Q: The target is the divalent-cation tolerance protein CutA from Micrococcales: MNDVVEVIVTGPPDFMQKLVETLIGERLIACGQLAPIMSTYRWQGAVENATEVRAILHTTRECSDLVMRRIQEEHPYEVPCILISPVMAGNSRYLAWVAQETHKGPSSS

The starting binder is a nanobody, numbered sequentially along its chain: QVQLQESGGGLVQPGGSLRLSCAASGSLLSSYKIGWYRQPPGKQREWVATILPDGSTFYADSVKGRFAISRDNAKNTVYLQMNDLKPEDTAVYYCNARKGDTSSWGQGTQVTVSS

Predicted starting complex, target first:
């Protein structure tokens, strides 16, 4: 059973870029994949359309609570989209790499 | 719990400028995520700008290049400098301070941009 989870978060482009860089630098995620998206949603009684960025983050189950809390603390939206899904299966070398890159090594910082 | 008081709103002509202030009491803002939000007449509240504890700033596309958020830790106050104001900037502006699960809102200050 692998320990990898996928975290989906959406938000403003500059914030999402900064977020991914920060989380990688702190070794809370191994990878952040960013894509421009168009969102349609209901908010406070109205249907809204927005251009934003969706990030797919790869990390471990162990780190996922810290990742969620960190995103929540920094995210500019009132109700940000932050979802965590287990990865059922994947390329074994990739899964191992994710686990390797999401733990603090000795003397890393 | 932090308490917030917005000020600096008013009536201004298109192209004008205003500086909003969000003064805090009860706690220091330096460790908070501070955001400005606005609610236009008859519409839902929308995000405008954010400043993080590390000083990073982010802006909604509609205000980027015209608005600037800043923080003065000595005065425990966050500012929103609004330049080149347009009629669509008319709204009640609120500041929000967030730390952990705690979120505090001010009462709002009215900005009206009209010819």
């Amino acid at each position: 059973m692998n320990d990898v989870v996928e975290v989906i978060v959406t938000g403003p482009p500059d914030f999402m870029q900064k977020l991914v860089e920060t989380l990688i630098g702190e070794r809370l995620i191994a990878c952040g994949q960013l894509a421009p998206i168009m969102s349609t949603y209901r908010w406070q009684g109205a249907v809204e359309n927005a251009t934003e960025v969706r990030a797919i983050l790869h990390t471990t189950r162990e780190c996922s609570d810290l990742v969620m809390r960190r995103i929540q603390e920094e995210h500019p939206y009132e109700v940000p989209c932050i979802l965590i899904s287990p990865v059922m299966a994947g390329n074994s070398r990739y899964l191992a790499w994710v686990a390797q890159e999401t733990h603090k090594g000795p003397s890393s910082s | 719990q932090v308490q917030l008081q917005e000020s600096g709103g008013g009536l201004v002509q298109p192209g004008g400028s205003l500086r909003l202030s969000c003064a805090a009491s009860g706690s220091l803002l330096s460790s908070y995520k501070i955001g400005w939000y606005r609610q236009p007449p008859g519409k839902q509240r929308e995000w405008v700008a954010t400043i993080l504890p590390d000083g990073s700033t982010f802006y909604a596309d509609s205000v980027k290049g015209r608005f600037a958020i800043s923080r003065d830790n000595a005065k425990n106050t966050v500012y929103l400098q609004m330049n080149d104001l347009k009629p669509e900037d008319t709204a009640v502006y609120y500041c929000n301070a967030r730390k952990g699960d705690t979120s505090s809102w001010g009462q709002g200050t009215q900005v009206t941009v009209s010819s």

How does it sit on the target?

A: Every structure and effect on binding here is a computed prediction, not a measurement. In CDR1, Lys33 hydrogen-bonds to the backbone of target Gln72, Glu73 and His75, where a helix ends. In CDR2, Leu52 rests against target Glu74, Asp54 forms a salt bridge with target Lys18, and Phe58 lies across target Asp14, Phe15 and Lys18. In CDR3, Arg98 hydrogen-bonds to the backbone of target Tyr77. The framework joins in, with Tyr37, Arg45, Trp47 and Trp105 gathered around the target loop holding Pro76 and Glu78. This design is the first reference.

Q: Where does a design with aspartate in place of Lys33, lysine in place of both Leu52 and Ser56, and leucine in place of Arg98 stand?

A: Far behind the reference in predicted binding, with no reliable placement on the target. Neither Asp33 nor Leu98 can donate the side-chain hydrogen bonds that held the target backbone. That may matter, though the four mutations cannot be separated.

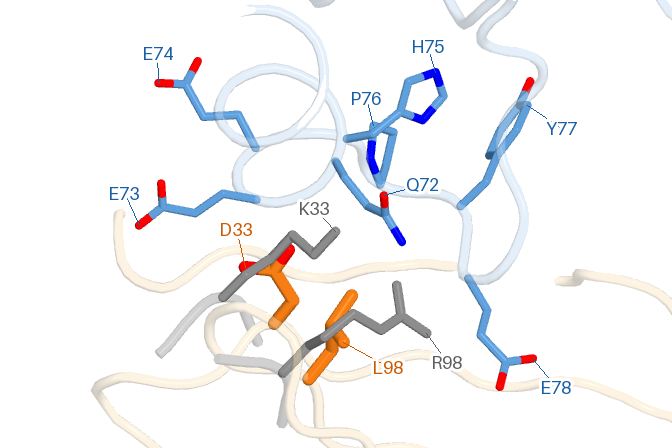
Aspartate in place of Lys33 and leucine in place of Arg98, with old side chains gray, new ones orange and target Gln72 through Glu78 blue. Here and below, any dashes link polar atoms that lie close in one sampled model; the text goes by what most predictions agree on, which may be fewer bonds.

Q: Is binding up, down or flat with tyrosine in place of Lys33, phenylalanine in place of Leu52, serine in place of Asp54 and threonine in place of Phe58?

A: Sharply down, by prediction. The new contacts are uncertain, but the binder gives up its backbone-binding amine, its charge partner for target Lys18 and the ring covering target Phe15 all at once.

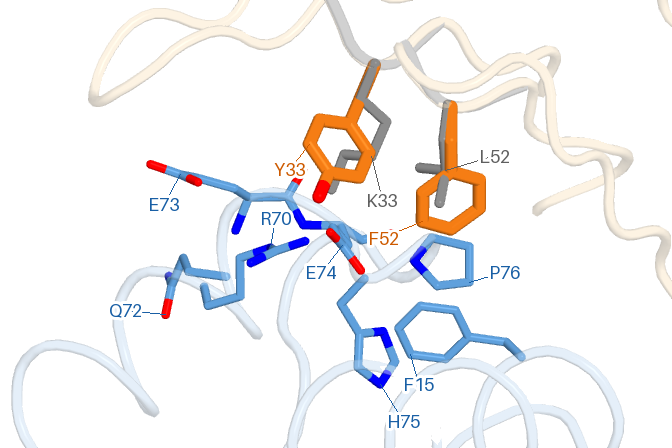
Tyrosine in place of Lys33 and phenylalanine in place of Leu52, overlaid on the reference pose near target Phe15 and Glu74.

Q: Might phenylalanine in place of both Leu52 and Ser56, arginine in place of Asp54 and valine in place of Phe58 make binding poorer?

A: Yes, much poorer binding is expected, and no dependable arrangement emerges. Arginine would face target Lys18 with a like charge where a salt bridge was, one plausible cause among several.

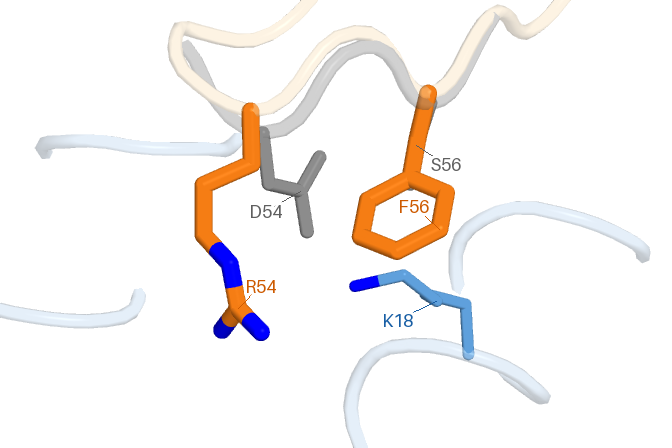
Arginine in place of Asp54 and phenylalanine in place of Ser56, overlaid on the reference pose near target Lys18.

Q: Should aspartate in place of Thr102 be considered a downgrade?

A: No, a predicted upgrade. Neither side chain at this CDR3 position keeps in touch with the target. Elsewhere, binder Thr50 now settles against target Pro76, but the contacts do not explain how the mutation helps. Asp102 is carried forward in the new reference.

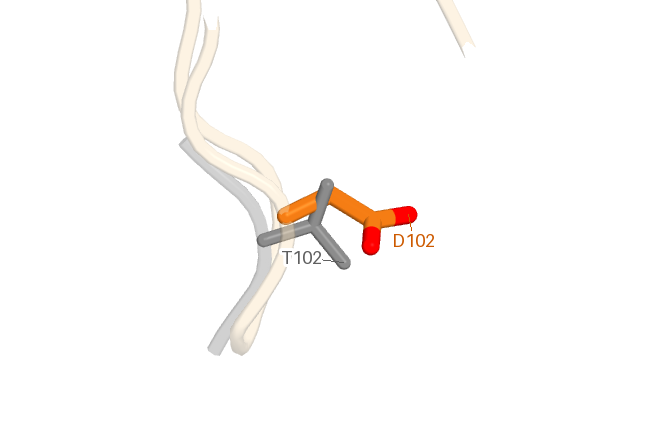
Aspartate in place of Thr102, with no target residue near enough to draw.

Q: Does tyrosine in place of Ser56 make a better or a worse binder?

A: A far worse one, as modelled. This CDR2 serine only grazes target Lys18, yet with tyrosine the nanobody cannot be placed with confidence. The loop may depend on serine for its shape; the contacts alone do not say.

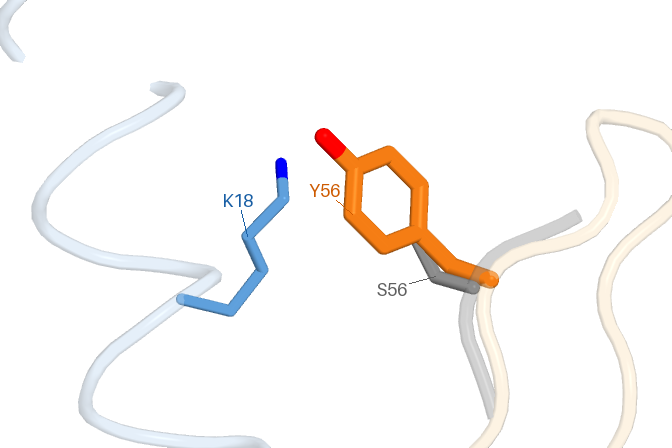
Tyrosine in place of Ser56, beside target Lys18.

Q: Does a design with isoleucine in place of Lys33 and tyrosine in place of Thr50 bind less well?

A: Yes, far less well in the prediction, and its position is unresolved. Isoleucine cannot reproduce lysine's hydrogen bonds to target Gln72 and His75, and tyrosine adds bulk where threonine meets target Pro76. Either could be responsible.

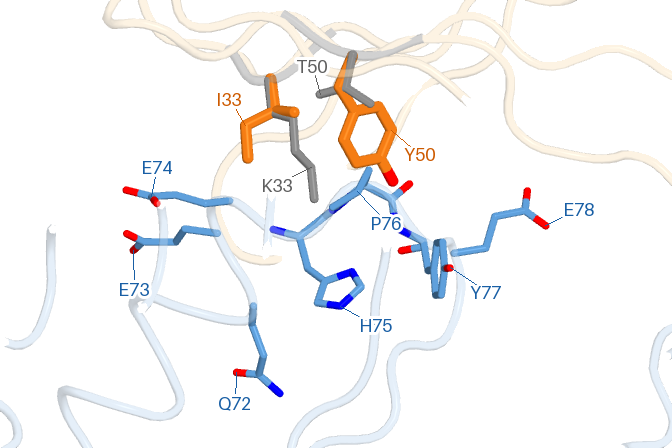
Isoleucine in place of Lys33 and tyrosine in place of Thr50, overlaid on the reference pose along target Gln72 through Glu78.

Q: Where does the binder stand with leucine in place of Lys33, arginine in place of Leu52, glycine in place of Ser56 and lysine in place of Phe58?

A: It is predicted to fall far behind the reference, without a trustworthy bound structure. Lys33's hydrogen bonds go, and CDR2 gains two positive charges that might be unwelcome near target Lys18.

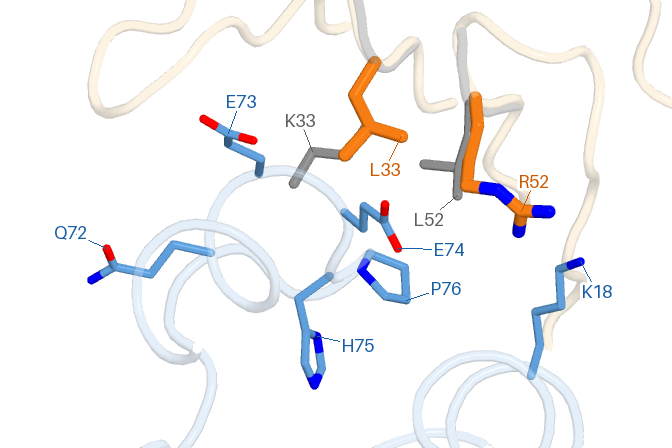
Leucine in place of Lys33 and arginine in place of Leu52, overlaid on the reference pose near target Lys18 and Glu74.

Q: Up, down or flat: binding with arginine in place of Ser56 and proline in place of Phe58?

A: Computed binding is far down, and the fit is uncertain. Proline probably cannot cover target Asp14, Phe15 and Lys18 as the broad phenyl ring does, while arginine may repel that same lysine.

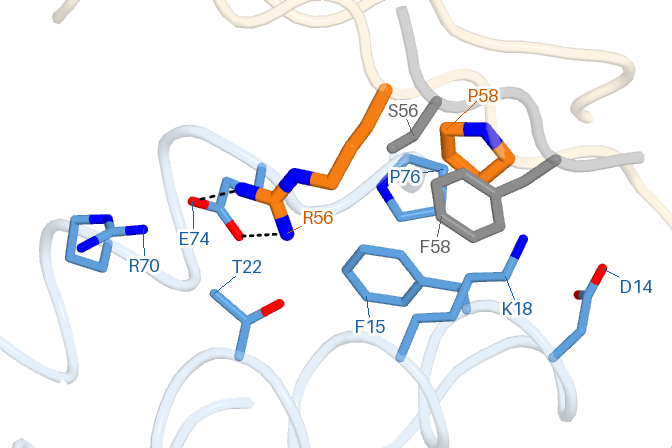
Proline in place of Phe58 and arginine in place of Ser56, near target Asp14, Phe15 and Lys18.

Q: Might phenylalanine in place of Leu52, on its own, weaken binding?

A: Yes, much weaker binding is expected. Leucine nestles against target Glu74, whereas the phenylalanine design finds no convincing seat. A larger hydrophobic side chain is apparently not enough here.

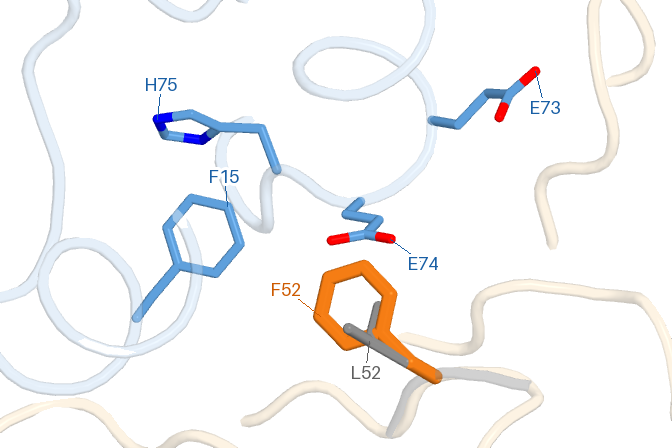
Phenylalanine in place of Leu52, overlaid on the reference pose near target Phe15 and Glu74.

Q: Is serine in place of Thr50 a downgrade?

A: Yes, a large predicted downgrade that leaves the binding geometry in doubt. Serine keeps the hydroxyl but lacks threonine's methyl group, so this reference may rely on that small contact with target Pro76.

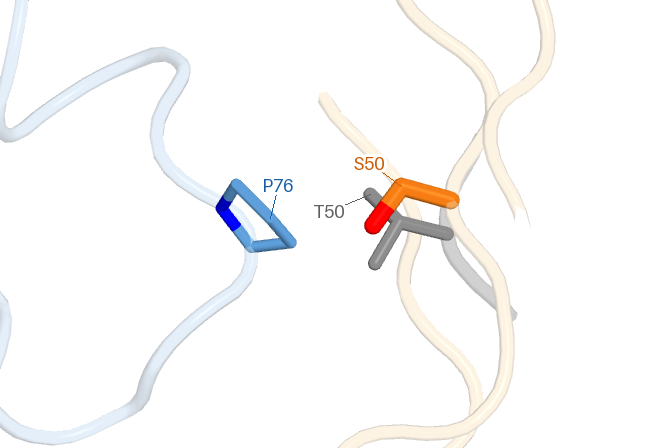
Serine in place of Thr50, beside target Pro76.

Q: Is the binder better or worse with arginine in place of Lys33, tyrosine in place of Thr50, aspartate in place of Leu52 and isoleucine in place of Phe58?

A: Much worse, by prediction. Arg33 trades lysine's hydrogen bonds to target Gln72 and His75 for a backbone hydrogen bond and a salt bridge with target Glu74. Tyr50 meets target Phe15 instead of Pro76, Asp52 loses touch with the target, and Ile58 keeps phenylalanine's partners. Binder Arg98 gains a hydrogen bond to the backbone of target His75, but binder Asp101 comes close to the like-charged target Glu73. The gains seem not to repay the losses.

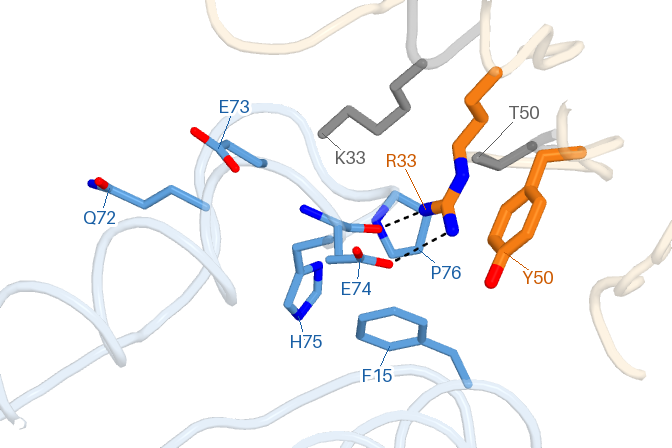
Arginine in place of Lys33 and tyrosine in place of Thr50, near target Phe15, Glu74 and Pro76.

Q: Does a design with histidine in place of Tyr32 and tyrosine in place of Leu52 bind less well?

A: No, it is predicted to bind better, and both mutations enter the reference. Where leucine met only target Glu74, Tyr52 also reaches target Phe15 and Lys18 and hydrogen-bonds to the Glu74 backbone. Since phenylalanine fares badly here, the hydroxyl plausibly anchors the ring. Binder position 32, in CDR1, has no lasting contact before or after, but may still contribute. Elsewhere, binder Arg98 and the Gly100 backbone engage target Glu73, while binder Lys33 and Thr50 give up their holds on target Gln72 and Pro76.

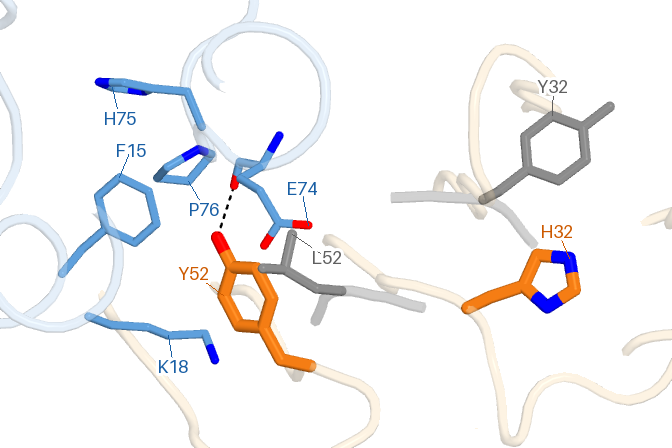
Tyrosine in place of Leu52 and histidine in place of Tyr32, with target Phe15, Lys18 and Glu74.

Q: Where do phenylalanine in place of Tyr52 and glutamate in place of Asp54 leave the design?

A: Far behind the reference, as computed, with no secure placement. Phenylalanine lacks a hydroxyl for the target Glu74 backbone, and glutamate, though still negative, may be too long to pair well with target Lys18.

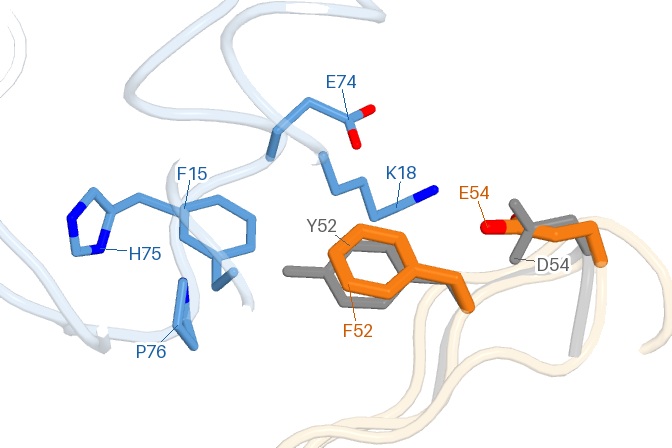
Phenylalanine in place of Tyr52 and glutamate in place of Asp54, overlaid on the reference pose near target Lys18 and Glu74.

Q: Is binding up, down or flat with aspartate in place of Lys33 alone?

A: Steeply down in the prediction, and the new contacts cannot be trusted. Lysine donates hydrogen bonds to the backbone of target Glu73 and His75. Exposed carbonyls and glutamates make this helix end electronegative, so it likely repels aspartate.

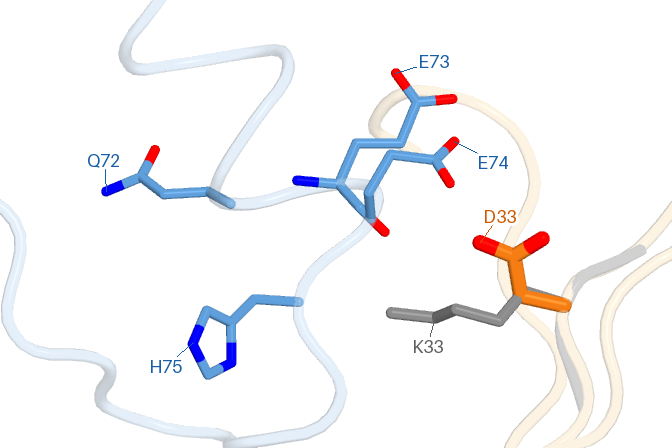
Aspartate in place of Lys33, overlaid on the reference pose near target Gln72 through His75.

Q: Might binding be poorer with tryptophan in place of both Tyr52 and Asp101, glutamine in place of Ser56 and asparagine in place of Gly100?

A: Yes, far poorer binding is expected, with no clear bound arrangement. Tyr52's hydroxyl is lost, and replacing glycine may disturb the CDR3 backbone's hydrogen bond to target Glu73. Ser56 and Asp101 only brush target Lys18 and Arg69, respectively, but all four side chains grow, so crowding is also possible.

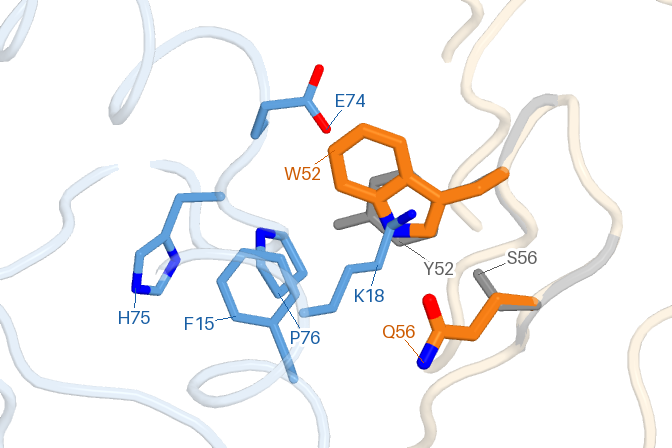
Tryptophan in place of Tyr52 and glutamine in place of Ser56, overlaid on the reference pose near target Phe15, Lys18 and Glu74.

Q: Is a design with valine in place of Ile34, serine in place of both Thr50 and Pro53, and isoleucine in place of Thr57 a downgrade?

A: No, a predicted upgrade, and all four mutations join the reference. Binder position 50 only skims target Pro76 before and after, and the others, in CDR1 and CDR2, make no consistent contact, so contacts do not explain the gain. Ser50, costly on its own earlier, may be tolerated because Tyr52 now supports the interface, or because its neighbours change too.

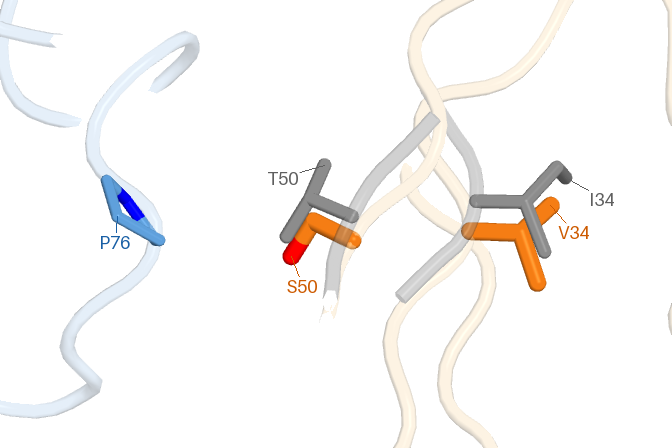
Serine in place of Thr50 and valine in place of Ile34, with target Pro76.

Q: Does proline in place of Ser56 make a better or a worse binder?

A: A much worse one is predicted, with its placement unsettled. Serine hardly reaches target Lys18, so the likelier cause is proline restricting the CDR2 backbone and removing hydrogen-bond donors.

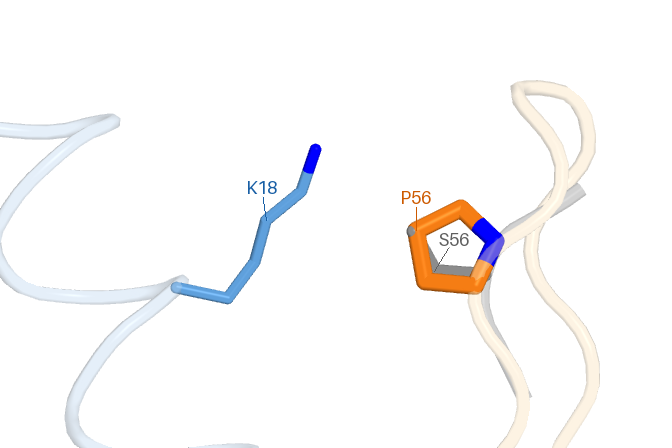
Proline in place of Ser56, overlaid on the reference pose near target Lys18.

Q: Which design is best overall?

A: The one carrying His32, Val34, Ser50, Tyr52, Ser53, Ile57 and Asp102. Its interface is confidently modelled, and it is predicted to bind far better than the start.

Its sequence is: QVQLQESGGGLVQPGGSLRLSCAASGSLLSSHKVGWYRQPPGKQREWVASIYSDGSIFYADSVKGRFAISRDNAKNTVYLQMNDLKPEDTAVYYCNARKGDDSSWGQGTQVTVSS

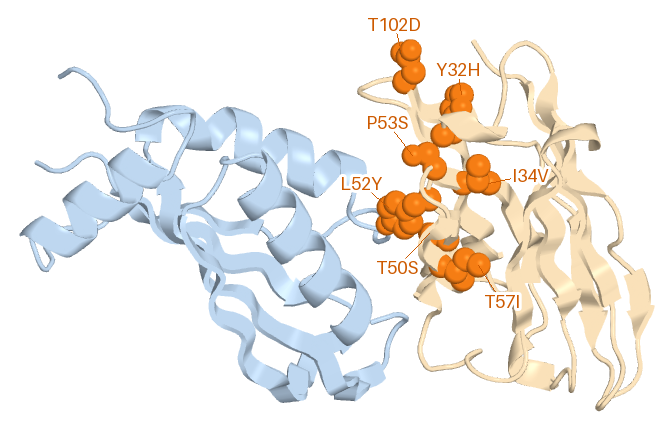
The whole final complex, with the target pale blue, the binder pale orange and side chains that differ from the start as orange spheres.

Q: What does this target want from a binder?

A: The predictions favor hydrogen-bond donors aimed at the target backbone from Glu73 to His75: a lysine at binder position 33, and a tyrosine at 52 whose ring also meets target Phe15. They favor keeping a short acid at 54 for target Lys18 and a phenyl ring at 58 over that helix, though neither is changed alone.

The unmutated framework carries much of the rest: aromatic Tyr37, Trp47 and Trp105 against target Pro76 through Glu78, and positive Arg45 paired with Glu78. Mutations away from direct contact can help, and serine at binder position 50 depends on context. The predictions argue against giving the binder an acid at 33, phenylalanine at 52, tyrosine or proline at 56, or replacements for several contacting side chains at once.